# Tuning a minibinder against LptE

The starting design was a 78-residue minibinder that could not be placed on its target with any confidence. That target was the LPS-assembly lipoprotein LptE from an unclassified Candidatus Tectomicrobia bacterium.

Target sequence: MKRLRAGGGARLMGVLLVLLGGCGYTLEGTRRPASLGDARSIAIPIIANHTRESGLERTLTTAVRERFLLDGRLRLVDPAEADLLLEASVREYRLDPIGFSAADQVRRYRILIRTRVFLRDTQRGRSILDQEIDSESEFNISAAIGSSETARSSATSAASTRFAEDLLSLVLEGF

Starting binder sequence: MKIEELKKKGYSDIRVDRFLNSIILGGFKPDEDEARFMASLPKENGKIYLSGLNKEYLSEEEIEIVEEILKEELKKRL

Backbone model:
């Protein structure tokens, strides 16, 4: 009759193992690259605009600054006070037609924004990042979507938000 | 008459559009709703871009014709 009592201990051990297994896996991607060291602040000057798209520098700069503010791991400060200096120049704003449906008169376009970014450690005078980021968004033109300028502007903002997200990930995740 | 040369290659309709300082050209095959190719010539850099679902199906001859049409359309005044 004593063999039936051994099953109770196995259930208790099984419950304990399930509880322990559930606690160990949380956000591993929140670590910051070693290349940032103990940097706590960043300056993000207005992005230089080498394109003919007027106002693109403000759209991009606003998106980037807002994304870093929302994240909060680096404090936004003036360049003279910053541990890190993020400089960028947009090199290309391109409209690519990607489709046209004759039946409903829908024209589809892709916006490409090509931006060169530099991240520097201001205390050591060292370059941390120097690379190009491509950011894309699509939009349609048809009578149902409203004016073509509104659709293009919205897609430009969406591409700028994607640039800001990619840039944040690159700076704070290391890719 | 370079558009007629494309129509001899089997395109039933060739459409030209002007948008965002670019000349846009699209080519349609018979009974197809979607353009077989799209091409653009941005005024600012003069470089031609080919895109679309099946742009890889353009022959070198067809590409040359498309480039000539785009360059001619860029020089037109409205």
């Amino acid at each position: 009759m004593k063999r039936l009592r051994a099953g109770g201990g196995a259930r208790l051990m099984g419950v304990l193992l399930v509880l322990l297994g559930g606690c160990g896996y949380t956000l591993e991607g929140t670590r910051r690259p070693a290349s940032l060291g103990d940097a706590r602040s960043i300056a993000i000057p207005i992005i230089a605009n080498h394109t003919r798209e007027s106002g693109l520098e403000r759209t991009l700069t606003t998106a980037v600054r807002e994304r870093f503010l929302l994240d909060g791991r680096l404090r936004l400060v003036d360049p003279a006070e910053a541990d890190l200096l993020l400089e960028a120049s947009v090199r290309e704003y391109r409209l690519d037609p990607i489709g046209f449906s004759a039946a409903d008169q829908v024209r589809r376009y892709r916006i490409l924004i090509r931006t060169r970014v530099f991240l520097r450690d201001t205390q050591r005078g060292r370059s941390i990042l120097d690379q190009e980021i491509d950011s894309e968004s699509e939009f349609n033109i048809s009578a149902a979507i409203g004016s073509s300028e509104t659709a293009r502007s919205s897609a430009t903002s969406a591409a700028s938000t994607r640039f800001a997200e990619d840039l944040l990930s690159l700076v704070l995740e290391g890719f | 008459m370079k558009i007629e040369e494309l129509k001899k290659k089997g395109y039933s309709d060739i459409r030209v559009d002007r948008f965002l300082n670019s000349i846009i050209l699209g080519g349609f095959k018979p009974d197809e709703d979607e353009a077989r190719f799209m091409a653009s010539l941005p005024k600012e850099n003069g470089k031609i871009y080919l895109s679309g679902l099946n742009k890889e199906y353009l022959s070198e001859e067809e590409i040359e014709i498309v480039e000539e049409i785009l360059k001619e359309e860029l020089k037109k005044r409205l």

All structures and binding effects here were computed rather than measured, and may be mistaken. Each mutant was made from, and compared with, the best design so far, called the template.

## 1. F28L + E44D

Binder Phe28, in strand 2, and Glu44, in a loop, had no assignable partners. Shrinking both was predicted to be damaging. The mutant also lacked a reliable placement, so contacts could not explain the result.

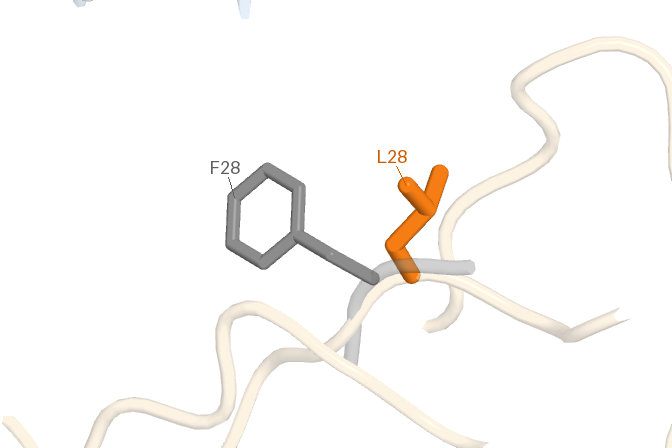
F28L, with the old binder overlaid on the new pose, the old side chain gray and the new orange; target residues, blue elsewhere, are too distant to be drawn. In every panel, a dashed line is a polar contact in that particular model; the text counts only contacts that most of the models share.

## 2. E34L

Binder Glu34, a loop residue with no established contacts, became a hydrophobic leucine. This was predicted to be neutral. The placement stayed uncertain, and the starting design remained the template.

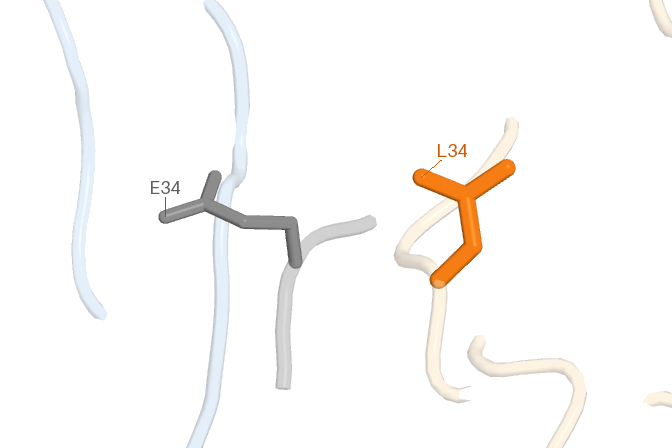
E34L, with the old binder overlaid on the new pose and no target residue near enough to draw.

## 3. F19Y + S22Q

Binder Phe19 in strand 1 gained a hydroxyl, and Ser22 in strand 2 became a longer amide. Neither had known partners. The pair was predicted to be advantageous and became the template.

A defined pose emerged. Tyr19 lay against target Leu95, Tyr109 and Ile141 and hydrogen-bonded to Glu149, while Gln22 bonded to the target's Leu95 backbone. These directional bonds probably helped orient the binder, though neither replacement was tested alone.

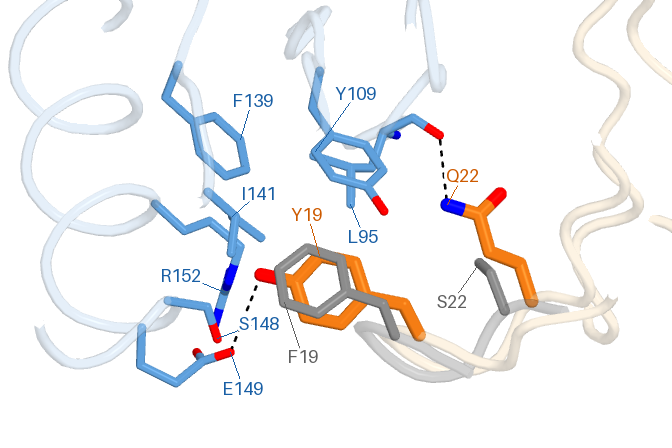
F19Y + S22Q, with target Leu95, Tyr109, Ile141, Glu149 and neighbors.

## 4. Y19F + S51L

Binder Tyr19 lost the hydroxyl that reached target Glu149. Binder Ser51 in strand 4, hydrogen-bonded to the target's Pro97 backbone, became leucine. The mutant was computed to be unfavorable, and its placement became uncertain. Losing the Glu149 bond was a plausible cause, although the leucine may have contributed.

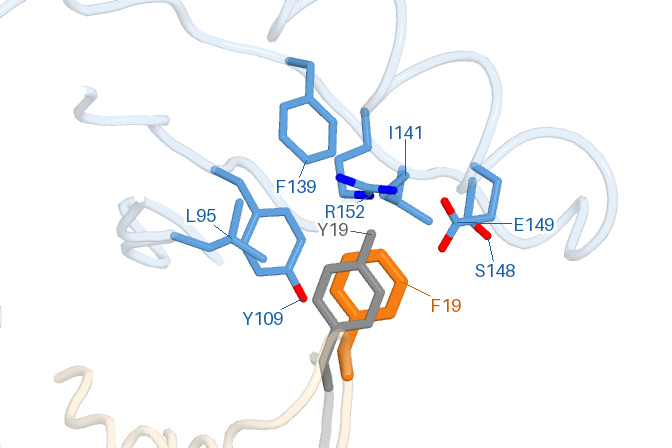
Y19F, with target Leu95, Tyr109, Ile141, Glu149 and neighbors.

## 5. R15L + M38N

Binder Arg15 in strand 1 rested on target Phe100, and binder Met38 in strand 3 covered target Pro97, Gly99 and Phe100. Replacing both was predicted to be very harmful. No dependable pose remained, perhaps because a short, polar asparagine could not cover that nonpolar patch as methionine had.

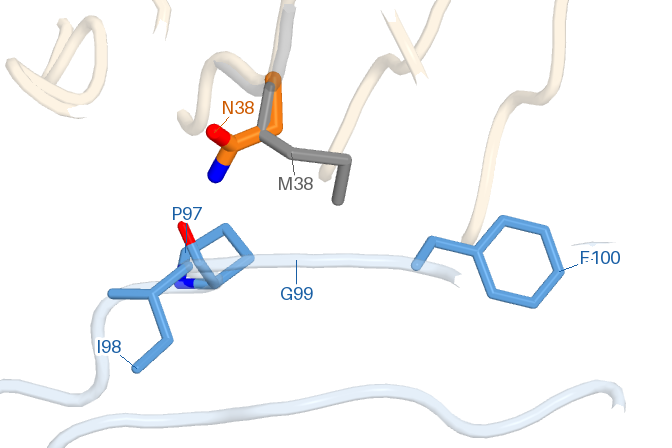
M38N, overlaid on the template's pose, with target Pro97, Ile98, Gly99 and Phe100.

## 6. D33L + S40N

Binder loop residue Asp33 hydrogen-bonded to target Ser101 and the backbone of Ala102 and Ala103. Binder Ser40 in strand 3 touched target Pro97. These replacements were predicted to be severely damaging, leaving no clear placement. Leucine's side chain cannot accept hydrogen bonds, which may account for part of the loss.

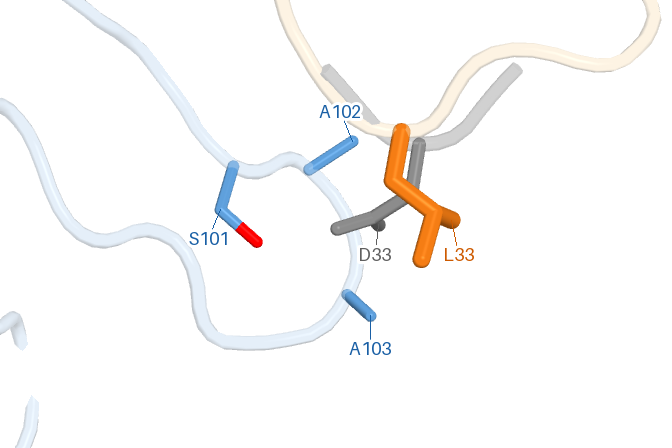
D33L, overlaid on the template's pose, with target Ser101, Ala102 and Ala103.

## 7. L20F

Leu20, in a binder loop, sat against target Leu95 and Arg152. Phenylalanine here was computed to be highly favorable and was carried forward.

Phe20 kept both partners and added target Tyr93, while binder Asp33 lost its packing against target Ser101. The larger, flat ring probably filled this site better by reaching an aromatic neighbor.

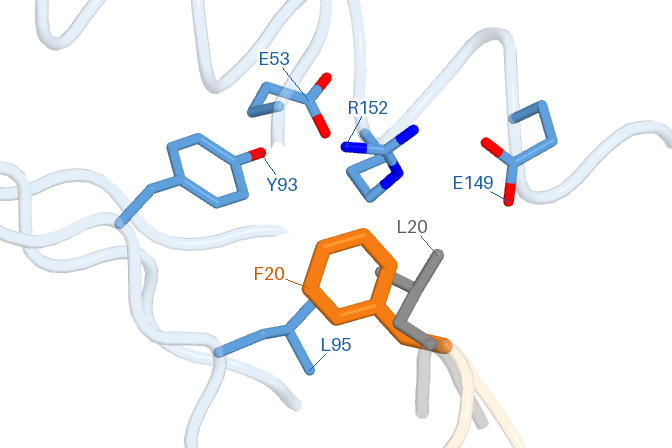
L20F, with target Glu53, Tyr93, Leu95, Glu149 and Arg152.

## 8. Y19I + S51R

Binder Tyr19 now contacted target Leu95, Tyr109, Phe139, Ile141 and Ser148 and bonded to Glu149, while binder Ser51 bonded to the target's Pro97 backbone. Exchanging both was predicted to be very harmful.

Ile19 only grazed the target. Arg51 formed a salt bridge with target Asp96 but approached the like-charged Arg94. Binder Phe20 traded target Tyr93 for Tyr109, Phe139 and Ile141, and binder Asp17 stopped packing against target Arg107. The gains apparently could not offset the lost tyrosine contacts and possible repulsion.

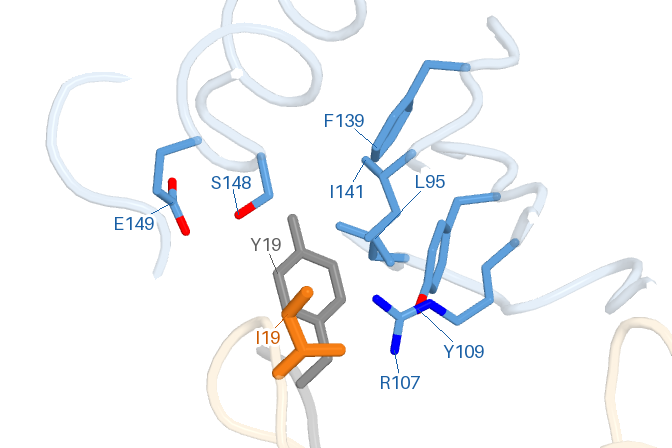
Y19I, with target Leu95, Arg107, Tyr109, Ile141, Glu149 and neighbors.

## 9. A35Q

Binder loop residue Ala35 shared a backbone-to-backbone hydrogen bond with target Phe100. Glutamine was computed to be strongly unfavorable, and the pose became unreliable. That bond needs no particular side chain, so the added bulk may have disturbed the loop's shape or close approach.

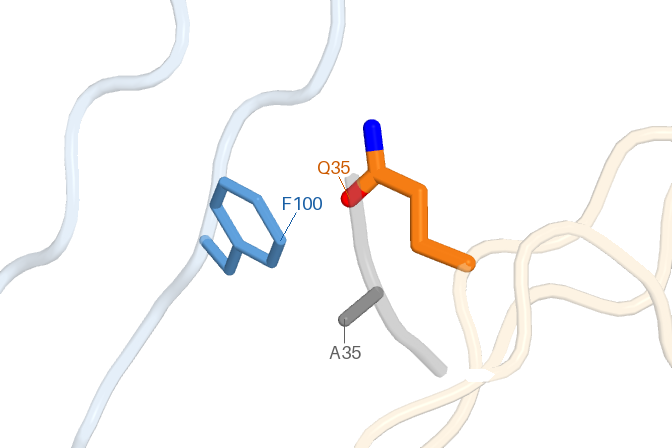
A35Q, overlaid on the template's pose, with target Phe100.

## 10. I24Y + E34S

Binder Ile24 in strand 2 touched target Pro97 and Tyr109. Binder Glu34 lay against target Ser101 and formed a salt bridge with Arg108. The mutant was predicted to be highly damaging and could not be placed reliably. Crowding by tyrosine, loss of the charge pair, or both could have been responsible.

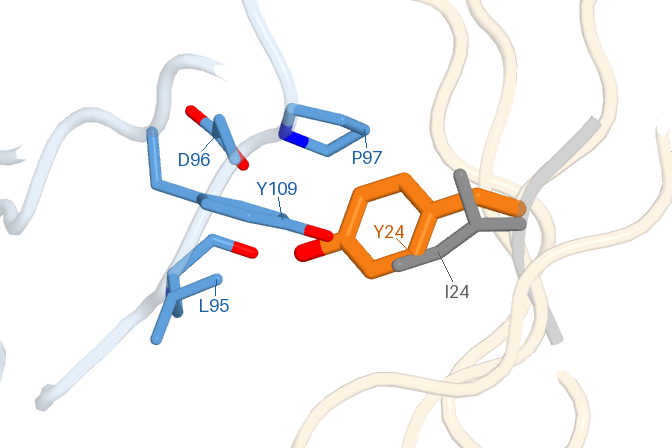
I24Y, overlaid on the template's pose, with target Leu95, Asp96, Pro97 and Tyr109.

## 11. D33A + G52I

Binder Asp33 hydrogen-bonded along target Ser101 to Ala103, whereas binder loop residue Gly52 just brushed target Pro97 and Ile98. Together the replacements were predicted to be very harmful, with no settled pose. Alanine removed the carboxylate, and isoleucine may have strained a loop suited to glycine.

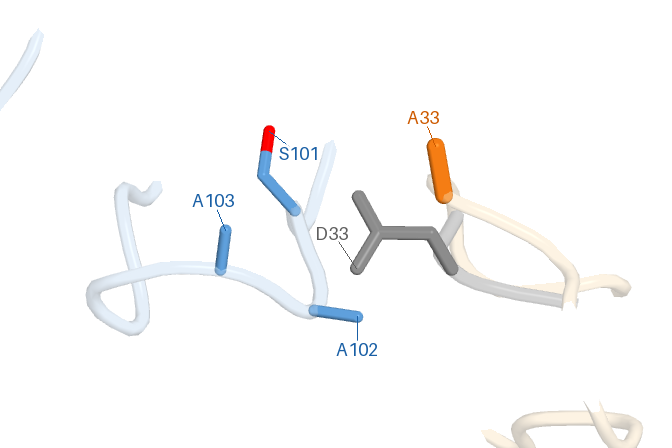
D33A, with target Ser101, Ala102 and Ala103.

## 12. F28I + Y49L

Binder Phe28 lay against target Phe100 and Ala102, and binder Tyr49 in strand 4 against target Arg94. Making both aliphatic was computed to be strongly unfavorable. The placement became doubtful, suggesting that at least one site needed a broad ring face.

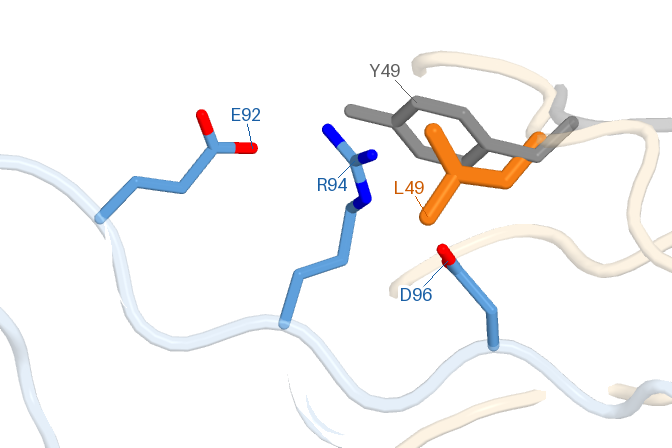
Y49L, with target Glu92, Arg94 and Asp96.

## 13. E34V

Binder Glu34, the partner of target Ser101 and Arg108, was changed alone. Valine was predicted to be severely damaging, and no clear pose survived. The lost salt bridge was a likely cause. The neutral E34L had been made in a design with no defined interface to lose.

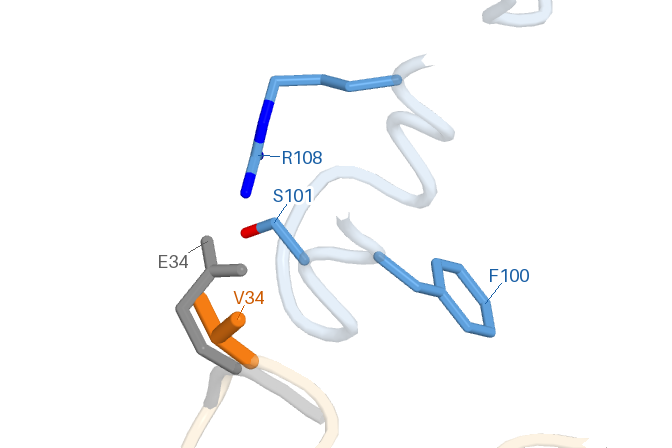
E34V, overlaid on the template's pose, with target Phe100, Ser101 and Arg108.

## 14. S51W

Binder Ser51, bonded to the target's Pro97 backbone, became tryptophan. The replacement was predicted to be harmful. Trp51 rested on target Asp96 and Pro97, but this packing apparently did not repay the lost hydrogen bond.

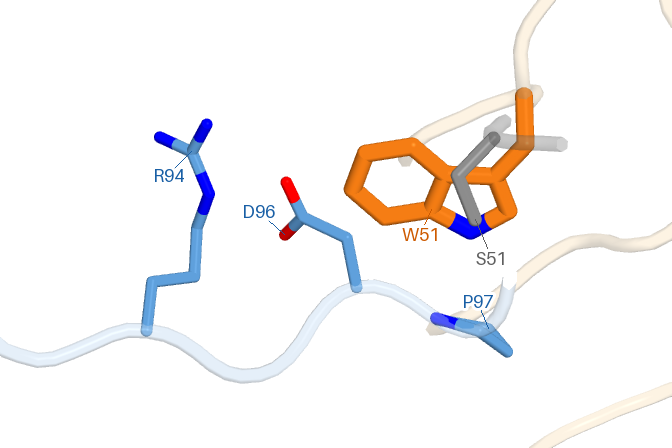
S51W, with target Arg94, Asp96 and Pro97.

## 15. R15Y

In this template, binder Arg15 lay on target Phe100 and hydrogen-bonded to Gln105. Tyrosine was computed to be highly unfavorable, leaving the pose unresolved. A rigid ring probably could not reproduce arginine's combination of flexible stem and polar tip.

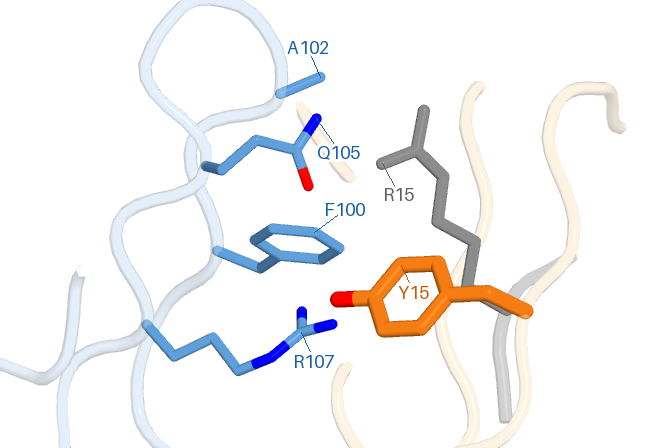
R15Y, overlaid on the template's pose, with target Phe100, Ala102, Gln105 and Arg107.

## 16. D17E + S51F

Binder Asp17 in strand 1 touched target Arg107 and formed a salt bridge with it, while binder Ser51 still bonded to the target's Pro97 backbone. This mutant was predicted to be helpful and became the template.

Glu17 kept both interactions with Arg107. Phe51 gave up the hydrogen bond but covered target Asp96, Pro97 and Ile98. Binder Ile24 lost contact with target Tyr109, and binder Arg15 came near the like-charged target Arg107. Reaching Ile98, which tryptophan had not done, may have helped, but the gain could also have come from the longer glutamate.

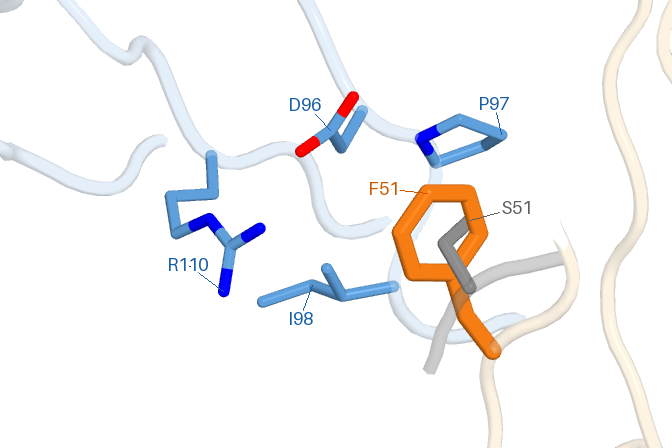
S51F, with target Asp96, Pro97, Ile98 and Arg110.

## What the predictions favored

The best design was mutant 16, carrying D17E + F19Y + L20F + S22Q + S51F. It was predicted to bind far better than the start, through a confidently modelled interface.

Final binder sequence: MKIEELKKKGYSDIRVERYFNQIILGGFKPDEDEARFMASLPKENGKIYLFGLNKEYLSEEEIEIVEEILKEELKKRL

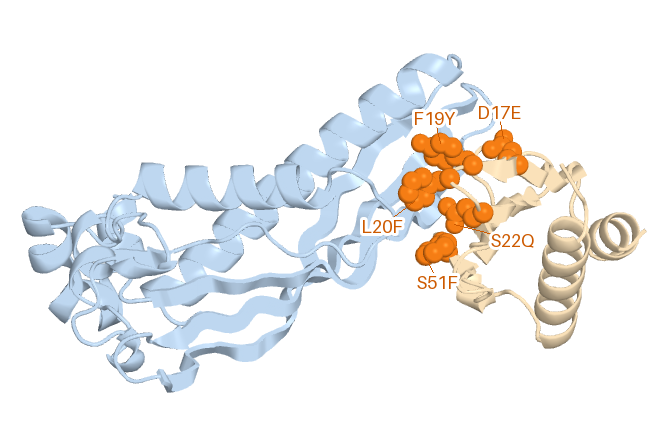
The final complex, with the target pale blue, the binder pale orange and side chains that differ from the start as orange spheres.

The predictions favored a binder that followed the target strand from Tyr93 to Ser101 and the loop beyond. At one end, they preferred tyrosine at binder position 19, pairing nonpolar packing with a bond to target Glu149, and phenylalanine at 20, the only improvement isolated by a single replacement. Nearby, binder Gln22 bonded to the target backbone.

Along the strand, binder Ile24, Phe28, Met38, Tyr49 and Phe51 supplied hydrophobic or aromatic cover, although their individual worth was not separated. Toward the far end, the favored binder residues were Arg15 for target Phe100 and Gln105, an acid at 17 for target Arg107, Asp33 for target Ser101 to Ala103, Glu34 for target Arg108, and a small Ala35.

The predictions argued against removing the binder's Tyr19, stripping the acids from 33 or 34, or placing tyrosine at 15, glutamine at 35 or tryptophan at 51. Bulk alone was not rewarded: a larger side chain seemed to help when it suited the surface and reached an additional partner.